The starting design is a nanobody (VHH) modelled against an HTH cro/C1-type domain-containing protein from Paenibacillaceae. It sits mainly on one target helix, which it covers with CDR3, CDR2 and part of its framework.

Target sequence: MKRVDLAKIKLLRKNKNISLDEMARKVGYESPNGYYYLEIGRGRFPAETLAKVADVLETPIEELFFEDEVTEMAICVLAGKNTPMRQVNKQIER

Starting nanobody: QVQLQESGGGLVQAGGSLRLSCAASEHIFSSYAMGWFRQAPGKEREFVAAILPGSGSTYYADSVKGRFTISRDNAKRTQYLQMSSLKPEDTAVYYCAAFRARATGGLLEISIYWGQGTQVTVSS

The predicted pose of the binder on its target:
């Protein structure tokens, strides 16, 4: 199942110096609070809103999702089990 | 920018029980798999357990199956590791982790946030 990548959306928005107010206006919200709740996961992105977010962030919409099945594969790698993937890259957090 | 806060470690006798907790920010908790790793002195950090954010499916290392249970409380944005029938070989620093992955062109990219760790010591 694909799920919206809220952390990536926030990162991309901040990297472009786009405020919550500016993003809210561009995607059709009256106030930044409506958009903010979507970005923190308190609501679900409507499909058309997510498409506008992708346009504003200049990012293909499919890159704004992640899949549980791929994360399950990561569990196999992290547990030291076989995986069909040839190569694994990690990012260490702060 | 602490993303994960774990607690609940301590000293316990063999056969005893202990419950670890890890709170995460809302967007991490909702989007990332939550889990636990452990590291004993002189050993590599190893996977213990994980729980997926959407389905809630759980996964365990063979060494802890049947003894440890991972769970989550969405209202508290907290995951838990219930450890039972503890053995001296379970002694380690336990790290809360939040992680997910994407596949691009045959490469698996894993993103991981780590907690600071909590010591669990099981005496005989």

Numbering is sequential along each chain and follows no antibody scheme. The binder's F37, F47, A50, L52, Y59, F99, A101, L108, I110 and I112 lie against the largely hydrophobic helical stretch from target V70 to A79. Nearby, binder S31 rests on target F66, and binder E26 and R100 form salt bridges with target R42 and D5, respectively. All structures and binding changes are computed rather than measured, reflecting how a predictive model rates each variant's interface. Each step is made on, and compared with, the best design so far, called the reference.

The first step, S111E in CDR3, is predicted to be neutral. The serine has no steady partner, and the glutamate only grazes target K90. New contacts appear elsewhere, including a backbone hydrogen bond between binder I112 and target K90 and packing of binder W114 on target Q91, but the starting design remains the reference.

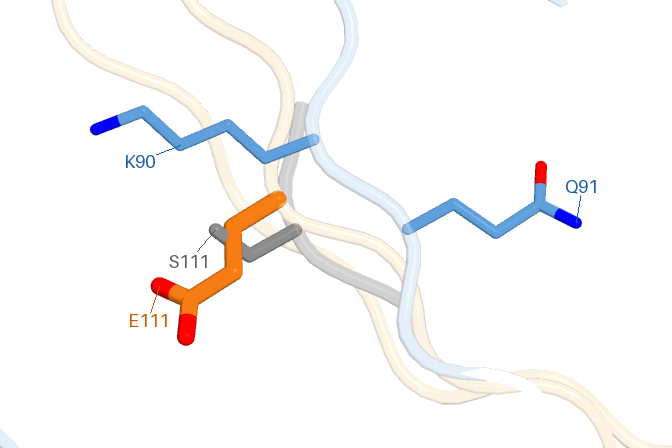
S111E beside target K90 and Q91, with the old side chain in gray, the new one in orange and target residues in blue. In every panel, a dashed line is a polar contact in that particular model; the discussion ignores those that don't recur across predictions.

E109Q, also in CDR3, leaves predicted affinity about level and is not kept. The swap removes a charge from a residue with no lasting hold on the target. The variant's placement is uncertain, so little can be said about what the glutamine does.

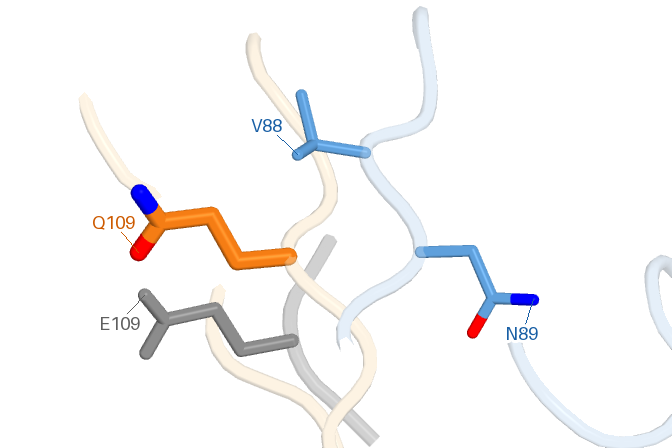
E109Q, shown with target V88 and N89.

With F99L in CDR3, the modelled interface improves. The phenylalanine lies against target T71, I75 and L78, whereas the smaller leucine only brushes T71 and L78. The surrounding packing rearranges: binder F47 replaces F37 on target L78, binder L52 moves from target T71 to E72, binder Y59 reaches target C76, and binder I110 leaves target V77. Less bulk here may let the helix settle better against its other partners. F99L joins the reference.

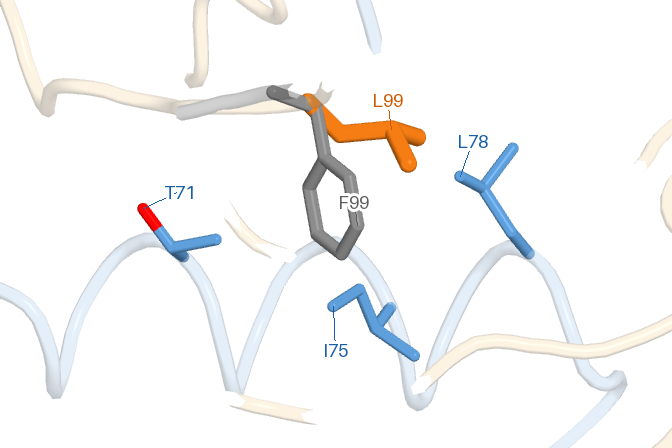
F99L facing target T71, I75 and L78.

Predicted affinity holds steady with the CDR3 swap R102K. The arginine sits close to another positive charge, target K8, while the lysine lightly touches target V70, and binder H27 picks up target A7. Any relief of repulsion seems too small to matter, and R102 stays.

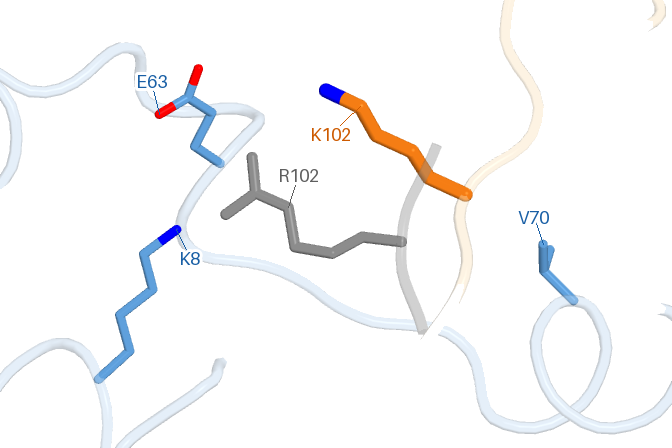
R102K with target K8, E63 and V70.

S31I in CDR1 is expected to reduce affinity. The serine rests on target F66, and with isoleucine the nanobody can no longer be placed reliably. A hydrophobic group might seem a natural match for that ring, but the branched side chain may be too bulky for the space. Serine is retained.

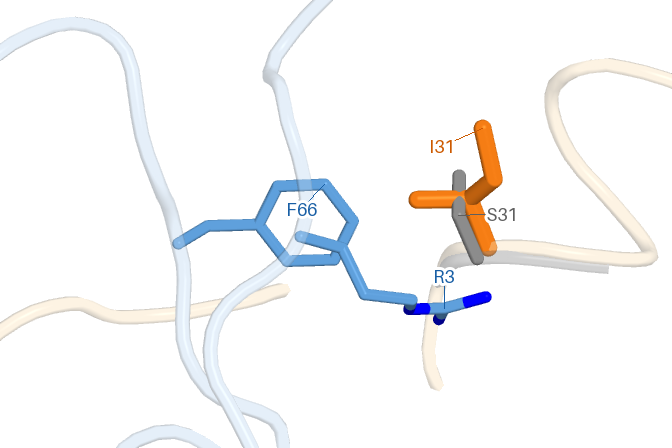
S31I near target R3 and F66, with the variant laid onto the earlier design's pose.

The step L107N in CDR3 makes no appreciable difference to predicted affinity. Neither leucine nor asparagine engages the target consistently, which probably explains why a hydrophobic side chain can give way to a polar one. The reference keeps L107.

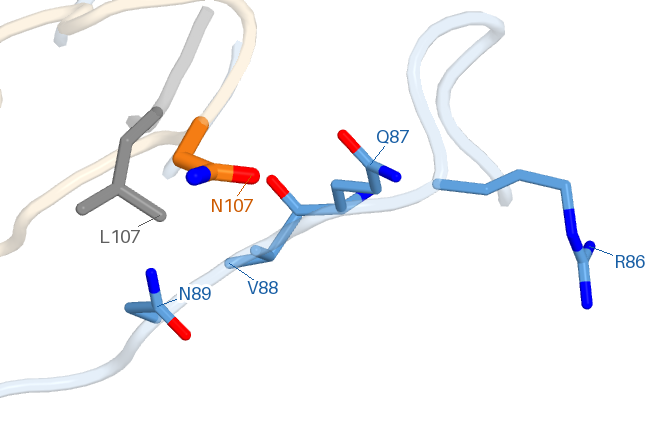
L107N alongside target R86, Q87, V88 and N89.

Next door, G106S is predicted to be neutral and is set aside. This position has no stable target contact before or after the swap, and the loop apparently does not depend on the extra backbone freedom of glycine.

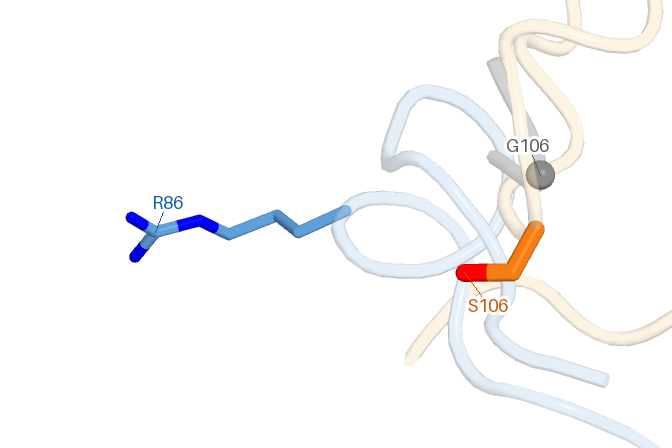
G106S, shown with target R86.

After I110L in CDR3, the modelled interface is about as good as before. The isoleucine packs against target A74, L78 and V88 and shares a backbone hydrogen bond with target K90. Leucine preserves that bond and the L78 contact, and binder H27 gains target I40. An aliphatic side chain of the same size seems an adequate substitute, but it offers no advantage, so I110 stays.

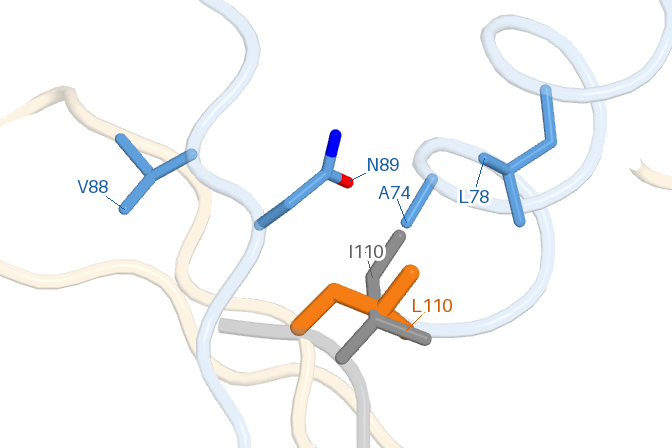
I110L among target A74, L78, V88 and N89.

Predicted affinity falls sharply with I112E in CDR3. In the reference, the isoleucine only skims target N89, K90, Q91 and I92, and the variant has no dependable binding pose. Such light contacts do not explain so large a loss. Since I112 lies against target L78 in the starting design, one possibility is that a charge is costly beside this hydrophobic patch. The swap is dropped.

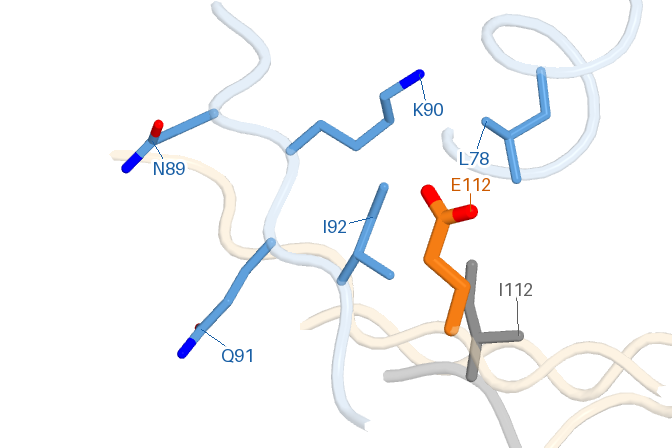
I112E with target L78 and the stretch from N89 to I92.

Y113S, at the end of CDR3, is predicted to be deleterious. The tyrosine lies against target R94, and without it the model cannot settle on a pose. An aromatic ring offers a broad surface to a long arginine side chain, and serine is probably too small to replace it. Y113 is retained.

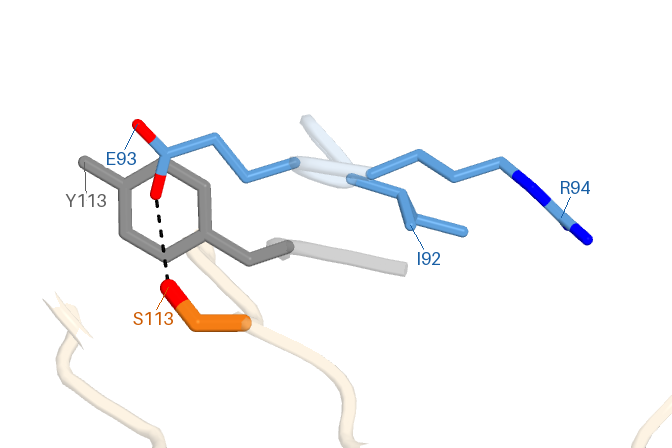
Y113S next to target I92, E93 and R94.

In CDR2, P53E leaves predicted affinity essentially unchanged. The proline makes only glancing contact with target D68. In a shifted pose, the glutamate forms a salt bridge with target R3 but also brings its negative charge close to D68. Attraction and repulsion may cancel, and the swap is not carried forward.

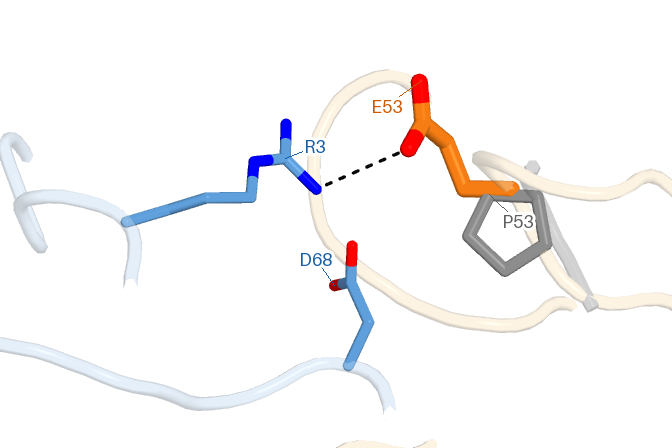
P53E with target R3 and D68.

L107Y is expected neither to enhance nor to reduce affinity. Like leucine and asparagine, tyrosine finds no steady partner at this CDR3 position, although binder H27 gains contact with target A7. The reference still carries F99L alone.

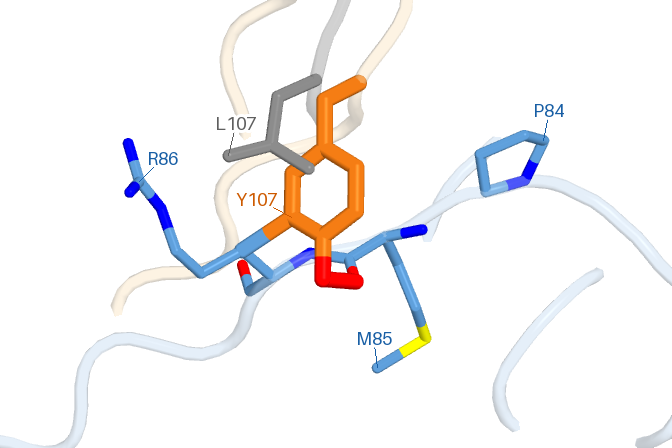
L107Y near target P84, M85 and R86, with the old binder laid onto the new pose.

Predicted affinity rises with L108I in CDR3. The leucine contacts target A74, whereas the isoleucine settles against target V70 and M73, and the pose shifts. CDR1 also engages: binder H27 meets target L6, and binder Y32 hydrogen-bonds to target D5 and leans on F66. Moving the side chain's branch closer to the backbone keeps its size and hydrophobicity, so the gain probably comes from shape and the reseating that follows. The reference becomes F99L/L108I.

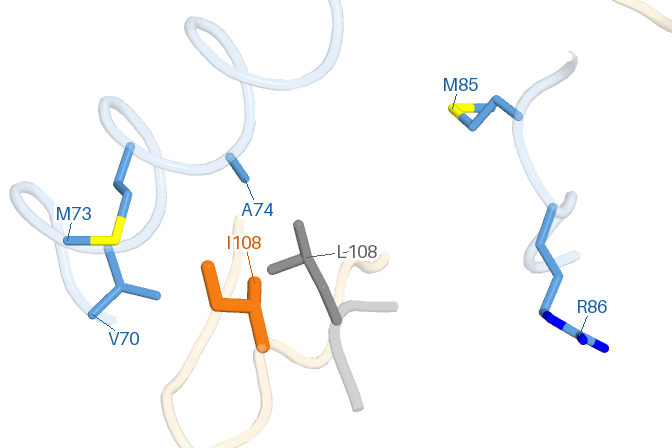
L108I among target V70, M73, A74, M85 and R86.

S111E is now made on this reference, and the modelled interface deteriorates badly. The serine lightly touches target V88 and K90, while the glutamate presses against K90 without forming a salt bridge. The pose moves, and binder S30 gains a backbone hydrogen bond to target R3, but the new H27 and Y32 contacts with target L6, D5 and F66 disappear. The same swap is neutral in the starting design, which suggests that its cost lies in disturbing the newer seating. It is discarded.

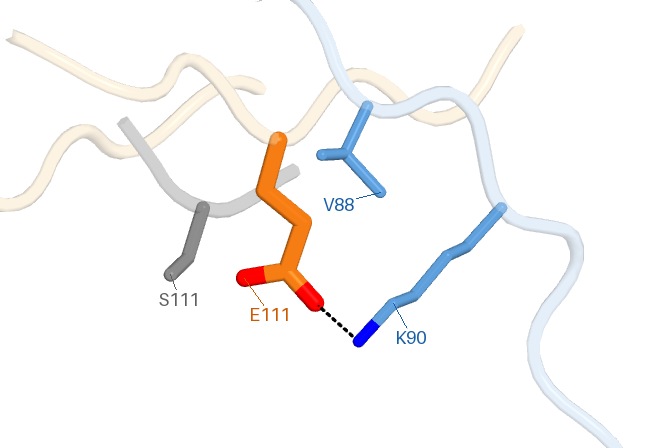
S111E with target V88 and K90.

The CDR1 swap Y32S is predicted to be neutral. The tyrosine hydrogen-bonds to target D5 and contacts A7 and F66, and serine keeps none of this. However, binder Y113 now hydrogen-bonds to D5, binder R100 packs against that same residue, and binder A101 packs against target T71. These gains may offset the loss. The reference keeps Y32.

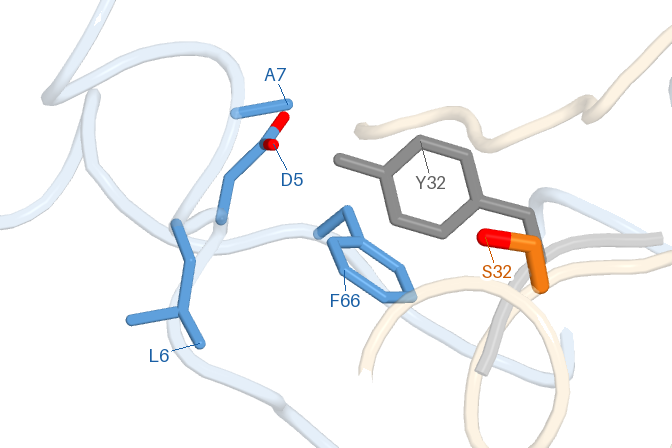
Y32S facing target D5, L6, A7 and F66.

With R100A in CDR3, predicted affinity increases greatly. The arginine forms a salt bridge with target D5 and rests on F66, and alanine keeps only the F66 contact. Binder Y32 now packs against D5 and hydrogen-bonds to the backbone of target L6, while binder H27 reaches target I40. The long arginine plausibly obstructs a closer CDR1 fit that is worth more than its salt bridge. The reference becomes F99L/R100A/L108I.

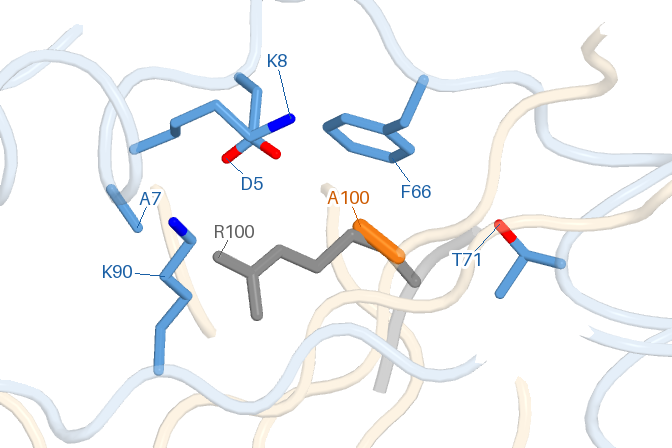
R100A with target D5, A7, K8, F66, T71 and K90.

L107F has little effect on predicted affinity and is not adopted. In this reference the leucine lies against target R86, which phenylalanine only grazes. Binder A103 gains contact with target V70, while binder I112 loses its backbone hydrogen bond with target K90. Even when it touches the target, position 107 appears tolerant.

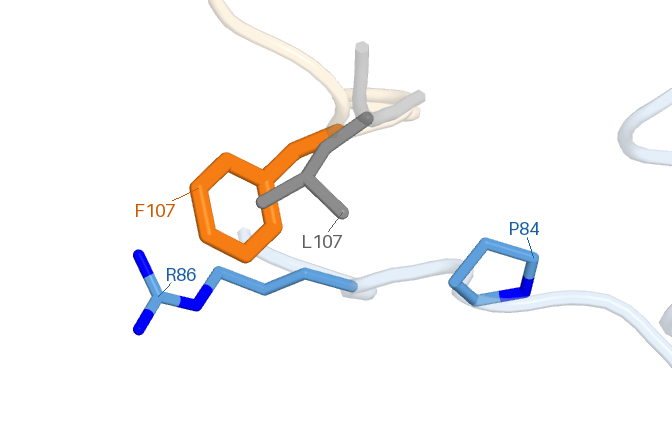
L107F beside target P84 and R86.

A101N in CDR3 is predicted to be strongly deleterious. The alanine nestles against target V70 and T71, and its backbone hydrogen-bonds to T71 and to the backbone of target E67. The asparagine variant cannot be positioned with confidence. Where the chains approach so closely, there is probably room for a methyl group but not for a larger, polar amide. A101 stays.

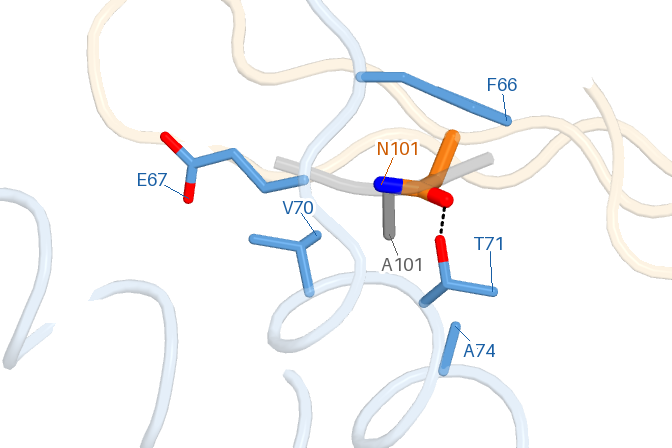
A101N among target F66, E67, V70, T71 and A74.

I110Y is expected to reduce affinity substantially. The isoleucine now sits among target A74, L78, M85 and Q87, with its backbone paired to target V88. Tyrosine merely brushes target V88 and N89 in a shifted pose. Binder S30 and S31 gain target R3 and binder L52 gains target I75, but binder H27 loses target I40 and binder Y32 loses target D5. Given the earlier tolerance of leucine, the site seems to accept aliphatic side chains but not this larger, hydroxyl-bearing ring. The swap is dropped.

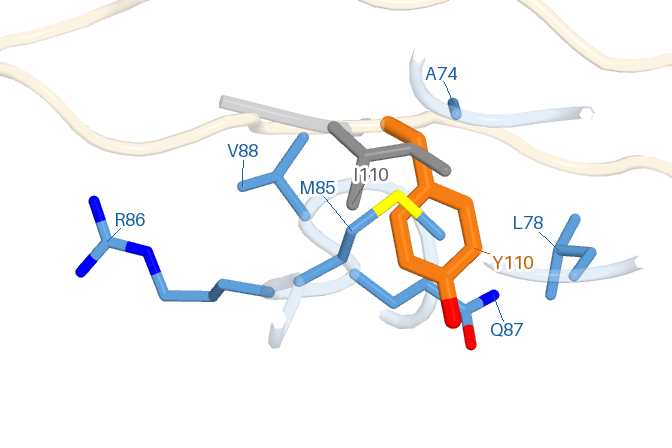
I110Y with target A74, L78 and the stretch from M85 to V88.

The best design overall is F99L/R100A/L108I, with a confidently modelled interface and a predicted affinity far above that of the starting nanobody.

Final sequence: QVQLQESGGGLVQAGGSLRLSCAASEHIFSSYAMGWFRQAPGKEREFVAAILPGSGSTYYADSVKGRFTISRDNAKRTQYLQMSSLKPEDTAVYYCAALAARATGGLIEISIYWGQGTQVTVSS

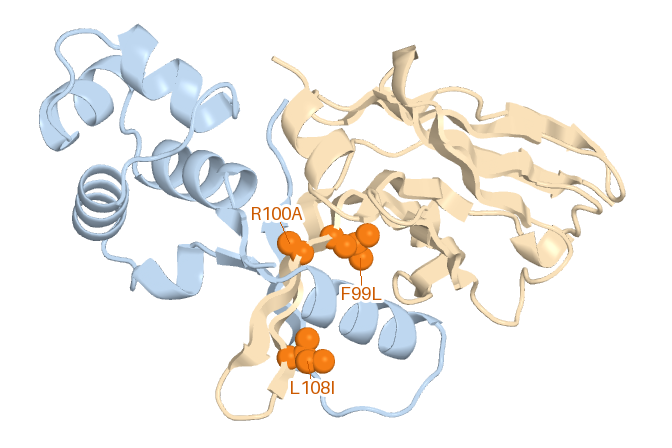
The final complex, with the target in pale blue, the binder in pale orange and the side chains that differ from the start as orange spheres.

Against this target, the predictions favor compact hydrophobic side chains along the helix from V70 to A79. On the binder, that means leucine over phenylalanine at 99, alanine at 101, isoleucine over leucine at 108, and an aliphatic residue at 110. Binder F47, A50, L52 and Y59 cover more of the helix, though no swap tests them. Beside it, the backbones of binder I108, I110, I112 and W114 pair with the target strand at R86, V88 and K90, and the models prefer to keep isoleucine at 112 and tyrosine at 113. At the target patch formed by D5, L6, A7 and F66, they favor a small residue at binder position 100, with binder H27, Y32 and Y113 supplying packing and the two tyrosines adding hydrogen bonds.

The predictions argue against added bulk or polarity where the fit is close, as in S31I, A101N and I110Y, and against glutamate at binder position 112 or, in the later pose, 111. Binder positions 53, 102, 106, 107 and 109 tolerate the swaps tried but gain nothing from them. Salt bridges alone are a poor guide here: adding one to target R3 brings no predicted benefit, while giving up the one to target D5 accompanies the largest predicted gain.